Student: The target is a co-chaperone DjlA N-terminal domain-containing protein: MNQQEQIQYLANIYNLAAADTNFQVEEDYLLQEIAKGIGAGYLETRKALDLSGQSDFTVKLPHRYSEKLRCLEDMLFVALSDKKLHEMEKETILTFAKQLGVNQEQMDIIRKETKERLKALGK

The starting nanobody, numbered sequentially like the target, is: QVQLQESGGGLVQAGGSLRLSCTTSGFTPRIYIDSWFRQAPGEEREFVGEINGVDGSTRYADSVKGRFTISRDNAKNTFYLQMNSLKTEDTAVYYCARRLRVEIDGRYYRVGPWGQGTQVTVSS

Co-folded model of the target and the binder:
């Protein structure tokens, strides 16, 4: 994943996470873990925050299938972290799963693994 | 849970005016796009217009430009469709939606819950 792909990837996550107003994206531990996981540093994180707040922002999935799945998992990770799955997050995640050919059984596995990920971080 | 509720539909004569309301619950979103769609019987749901929650800018379908106006009242969690110079072709069930723009491999999607709709009937 090159720098521009990292910026768009993080902006997708930040945009979805900001569904609650006044969310402090740069201080959130889970968002920092996601950035680290894709090899993004401070520069990419800063640019992603700016991009995610633009009035014409569009969530754009990565091109490679494995990166699309990772993005879906990271969106679910953020969405479940506050124990509240907003309708917009649900519809977005379901749309991605459908386009990726992820069935309900696979989705249940991802959800279970995501909850274990959250437990490991003390969430 | 976010729910959208349309109201203000009814029967109106051609050339008349009507204002639709969409009331939202739960969020006070700044990043979403609030939009109106409509669906005539046997037709696909078509875009009418949208308002950007971040900067307040609006965009309309060509068929309604100059006649319809979208506005938002954040204090009431409500956005509106003011419809003027109504035509019989405007007869449809009108839906509001709160959406993100999503792109997958060059194809665009709008993702979010639908309201139940409100009927607008324009008689000649």
């Amino acid at each position: 994943m090159n720098q521009q792909e990292q910026i768009q990837y993080l902006a997708n996550i930040y945009n979805l996470a900001a569904a609650d107003t006044n969310f402090q994206v740069e201080e959130d531990y889970l968002l920092q873990e996601i950035a680290k996981g894709i090899g993004a540093g401070y520069l990419e994180t800063r640019k992603a925050l700016d991009l995610s707040g633009q009035s014409d922002f569009t969530v754009k999935l990565p091109h490679r299938y494995s990166e699309k799945l990772r993005c879906l998992e990271d969106m679910l990770f953020v969405a479940l972290s506050d124990k509240k799955l907003h309708e917009m997050e649900k519809e977005t995640i379901l749309t991605f799963a459908k386009q990726l050919g992820v069935n309900q059984e696979q989705m249940d596995i991802i959800r279970k693994e995501t909850k274990e990920r959250l437990k490991a971080l003390g969430k | 849970q976010v729910q959208l509720q349309e109201s203000g539909g009814g029967l109106v004569q051609a050339g008349g005016s009507l204002r639709l309301s969409c009331t939202t619950s739960g969020f006070t979103p700044r990043i979403y796009i609030d939009s109106w769609f409509r669906q005539a019987p046997g037709e696909e749901r078509e875009f009418v217009g949208e308002i950007n929650g971040v900067d307040g800018s609006t965009r309309y379908a060509d068929s309604v430009k100059g006649r319809f106006t979208i506005s938002r009242d954040n204090a009431k969690n409500t956005f509106y469709l003011q419809m003027n110079s109504l035509k019989t072709e405007d007869t449809a069930v009108y839906y509001c939606a709160r959406r993100l723009r999503v792109e997958i491999d060059g194809r665009y999607y709008r993702v979010g819950p639908w309201g139940q709709g409100t009927q607008v009937t324009v008689s000649s």

Tutor: All the structures and outcomes we discuss are computed predictions, not measurements.

Student: In the binder, Y32 in CDR1 rests on target M88, and P113 in CDR3 on target E87. Should Y32I+P113R go into the affinity-maturation round?

Tutor: No; it is predicted to undermine binding severely, and no reliable pose emerges. Either ring may supply important packing, but the paired replacements cannot be judged separately.

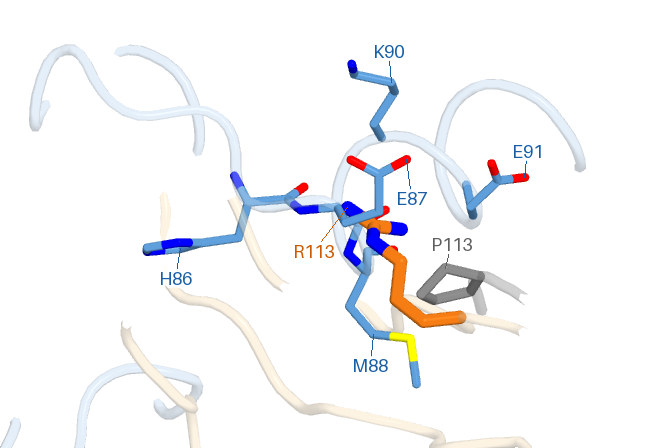
P113R near target E87, M88 and E91, with the old side chain gray, the new one orange and target residues blue. Here and below, any dashes link polar atoms that lie close in one sampled model; the discussion ignores those that don't recur across predictions.

Student: R101 in CDR3 lies against target T58 and shares a backbone hydrogen bond with target V59. Is it correct to say that R101S outperforms the incumbent, our best design so far?

Tutor: Incorrect; it is predicted to underperform badly, with no dependable placement. Serine can make the same backbone bond, so the long arginine side chain probably matters.

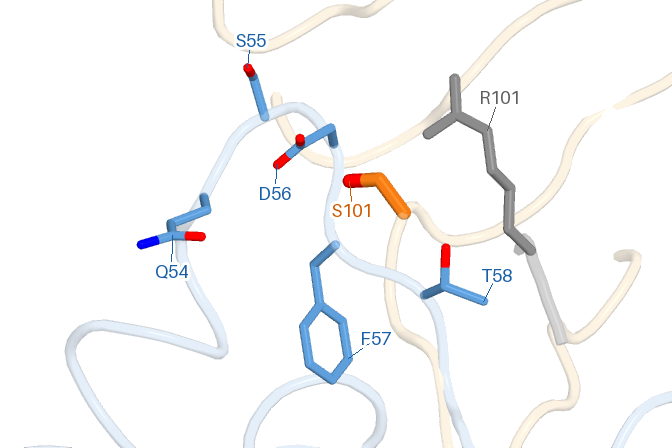
R101S beside target S55, D56, F57 and T58.

Student: R98 in CDR3 contacts target M88. Is it true, as my colleague thinks, that R98G binds more poorly?

Tutor: Yes, the prediction agrees with your colleague. The pose becomes uncertain, perhaps because glycine removes packing and loosens the base of the loop.

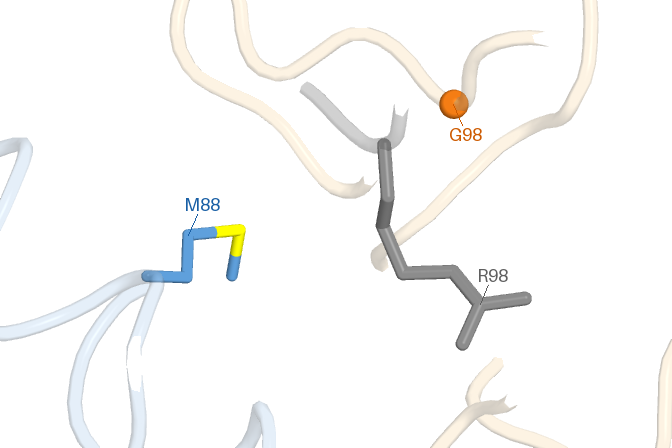
R98G beside target M88.

Student: G112 in CDR3 only grazes target M88 and E91. Does G112K make the association less stable?

Tutor: Yes, the modelled association becomes far less stable, with no clear pose. Lysine could in principle pair with that glutamate, but the position may need glycine's small size or backbone freedom.

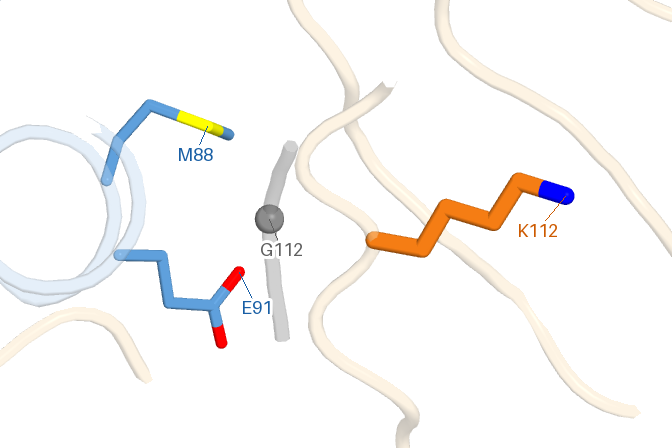
G112K near target M88 and E91.

Student: D105 in CDR3 forms a salt bridge with target K68. Is D105E worse at binding than the incumbent?

Tutor: Yes, it is predicted to be much worse, and its placement is unresolved. The charge is unchanged, which suggests that the extra methylene spoils the geometry of the bridge or the loop.

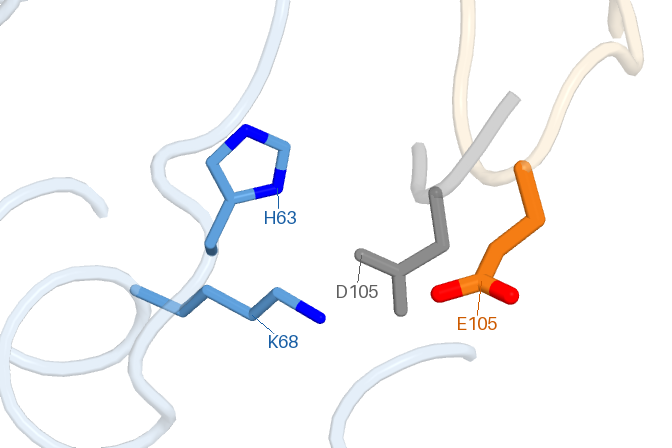
D105E near target H63 and K68.

Student: Does D105G, at that same salt bridge, undermine what the incumbent does well?

Tutor: Yes, it greatly undermines predicted binding, again without a trustworthy pose. Glycine cannot form the bridge. Together, these two designs suggest a need for both aspartate's charge and its length.

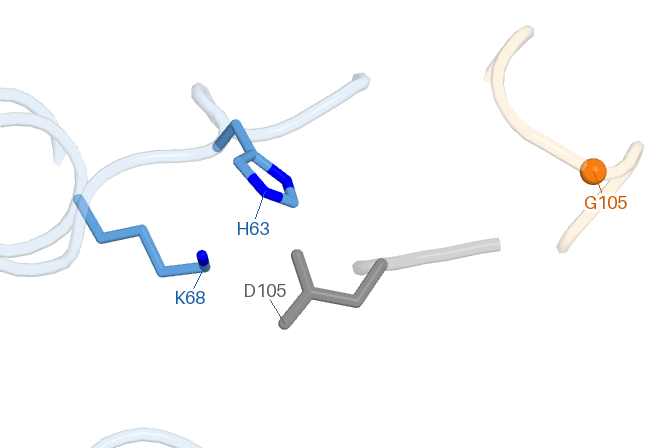
D105G near target H63 and K68.

Student: Y108 in CDR3 leans on target T58. Should Y108T go into the maturation round?

Tutor: Yes; it boosts predicted binding, and this design becomes the incumbent. The threonine has no lasting target contact, but CDR1 gains some: P29 meets target M88, and R30 hydrogen-bonds to the backbones of target N15 and L49. Removing the bulky ring may let the binder settle more favorably.

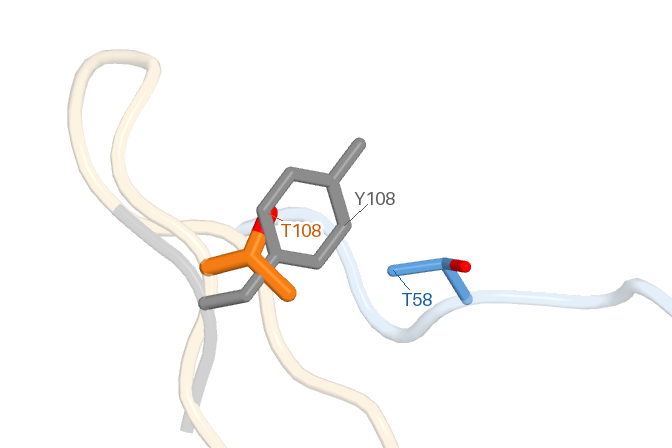
Y108T beside target T58.

Student: In CDR3, L100 touches target M88, and V111 touches target T92 and T95. Is it correct that L100I+V111I outperforms the incumbent?

Tutor: Correct; it is predicted to bind better, so both replacements join Y108T. I100 still meets target M88, while I111 lies against target E91 and T95. Isoleucine's branched, nonpolar shape may fit this helix more snugly, though neither replacement can be credited alone.

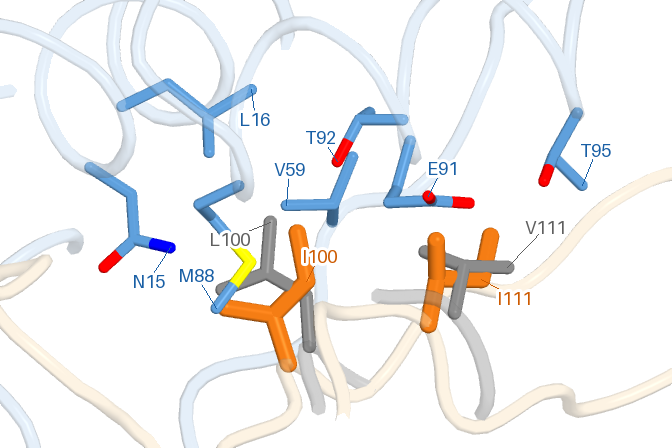
L100I+V111I near target M88, E91, T92 and T95.

Student: Next to that I111, binder G112 still brushes target M88 and E91. My colleague expects I111L+G112T to bind more poorly. Is that true?

Tutor: Yes, computed binding is far poorer, with no convincing pose. Given G112K, losing glycine is a plausible cause, and leucine's own effect remains unknown.

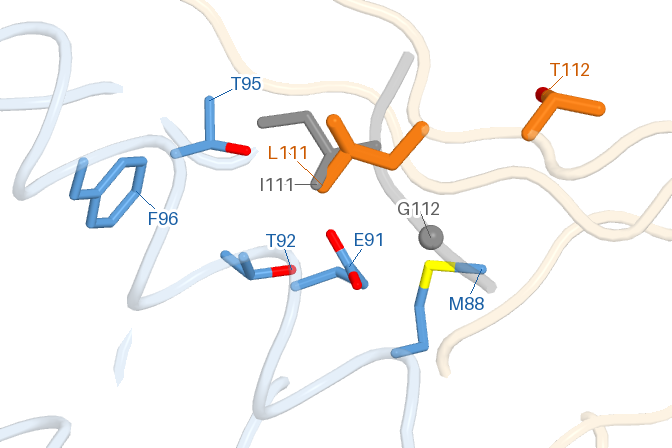
I111L+G112T near target M88, E91, T92, T95 and F96.

Student: I31 in CDR1 contacts target G53, Q54, S55 and F57, and its backbone hydrogen-bonds to target N15. Does I31A make the association less stable?

Tutor: No, the modelled association becomes more stable, and I31A is carried forward. Alanine keeps the links to target N15 and F57. Binder R30 gains packing against target L49 and G53, and binder V54 against target Q54, although binder R101 loses its contacts with target D56 and F57. A smaller side chain may let its neighbors approach more closely.

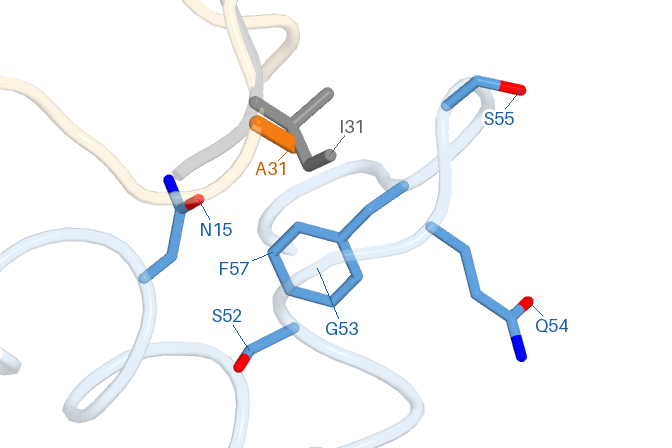
I31A among target N15, G53, Q54, S55 and F57.

Student: With binder A31 on target F57, N52 in CDR2 touches target S55 and hydrogen-bonds to its backbone. Is A31V+N52G worse at binding than the incumbent?

Tutor: Yes, it is predicted to be far worse. V31 meets target S55, while G52 holds no steady contact. CDR1 rearranges: T28 reaches target A18 and R30 changes its hydrogen bonds, but F27 leaves target H86 and P29 leaves target M88. The added bulk, the lost asparagine bond or both could be responsible.

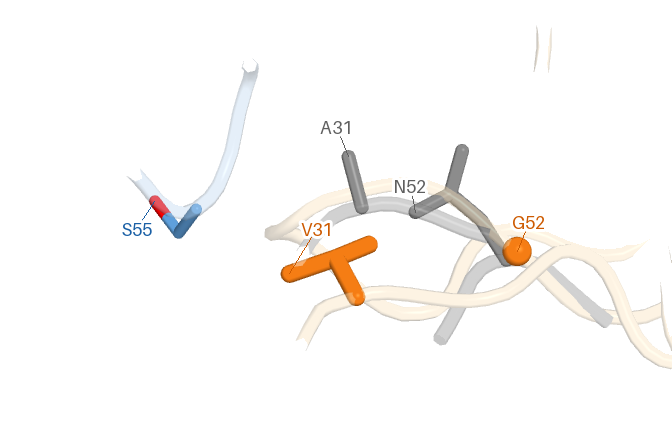
A31V+N52G beside target S55.

Student: P29 in CDR1 sits against target N15 and M88, while binder G112 skims target M88 and E91. Does P29E+G112H undermine what the incumbent does well?

Tutor: Yes, expected binding falls sharply, and the pose is uncertain. Proline may help shape CDR1, but losing G112 could explain the result by itself.

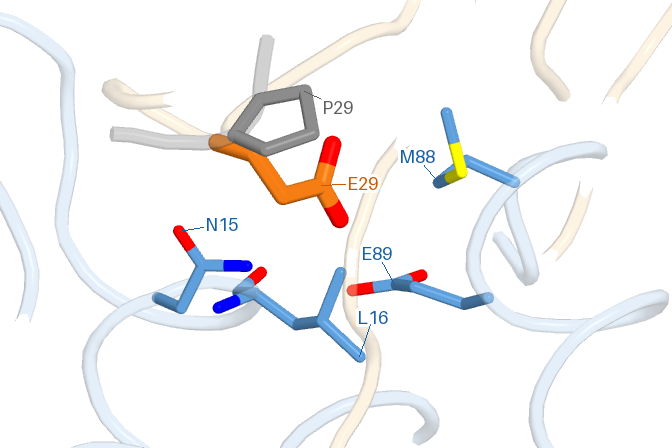
P29E near target N15, L16, M88 and E89.

Student: R99 in CDR3 makes only glancing contact with target M88. Should R99Q go into the maturation round?

Tutor: It is optional; predicted binding is about the same, so the incumbent keeps R99. Glutamine touches that methionine just as lightly, suggesting that the charge here contributes little.

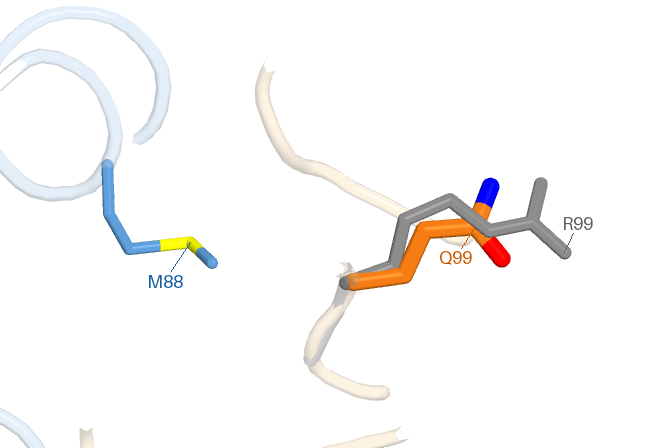
R99Q beside target M88.

Student: R30 in CDR1 contacts target N15, A18, L49, S52 and G53, with hydrogen bonds to N15, L49 and S52. Binder G112 hardly reaches target M88 and E91. Is it correct that R30E+G112L outperforms the incumbent?

Tutor: Incorrect; it is predicted to underperform by a wide margin, with no reliable placement. A shorter, oppositely charged side chain probably cannot maintain arginine's network, but the simultaneous loss of glycine obscures its share of the effect.

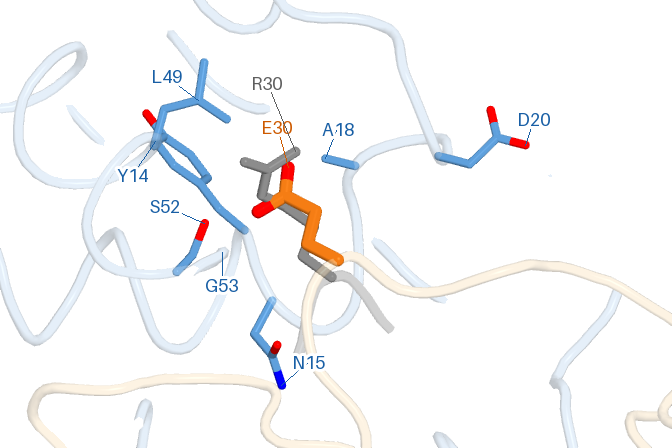
R30E among target N15, A18, L49, S52 and G53.

Student: V54 in CDR2 rests against target Q54 and S55. My colleague thinks V54Y binds more poorly. What is your opinion?

Tutor: The prediction supports your colleague: binding is much weaker. Tyrosine contacts target G53 and S55. That small shift does not explain so large a drop, though the ring may be too bulky here.

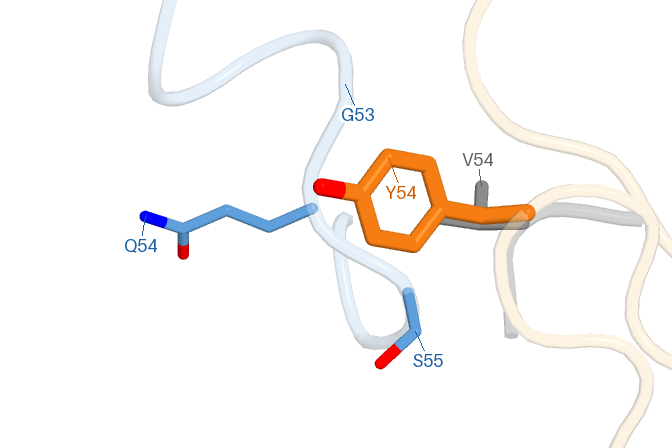
V54Y beside target G53, Q54 and S55.

Student: Which design comes out best overall?

Tutor: The one carrying I31A+L100I+Y108T+V111I, which is predicted to bind far better than the start and has a confidently modelled interface: QVQLQESGGGLVQAGGSLRLSCTTSGFTPRAYIDSWFRQAPGEEREFVGEINGVDGSTRYADSVKGRFTISRDNAKNTFYLQMNSLKTEDTAVYYCARRIRVEIDGRTYRIGPWGQGTQVTVSS

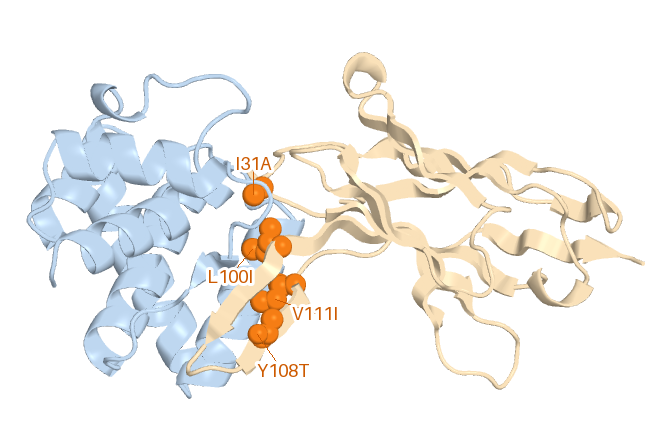
The whole final complex, with the target pale blue, the binder pale orange and the side chains that differ from the start as orange spheres.

Student: What does this target want from a binder?

Tutor: The predictions favor a CDR3 that pairs its backbone, at R101 and E103, with target V59 and L61. Nonpolar side chains cover the nearby helix: binder I100 on target M88, binder V102 and I104 on target F96, and binder I111 on target E91, T92 and T95. Arginine is preferred to serine at binder position 101, threonine to tyrosine at 108, and aspartate at 105 suits target K68.

In CDR1, the predictions favor a small A31 beside a long, hydrogen-bonding R30. In CDR2, they favor polar N52 and compact V54 around target S55. They argue against lengthening or removing the binder's D105 side chain, stripping R98 to glycine, placing tyrosine at 54, or giving G112 a larger side chain.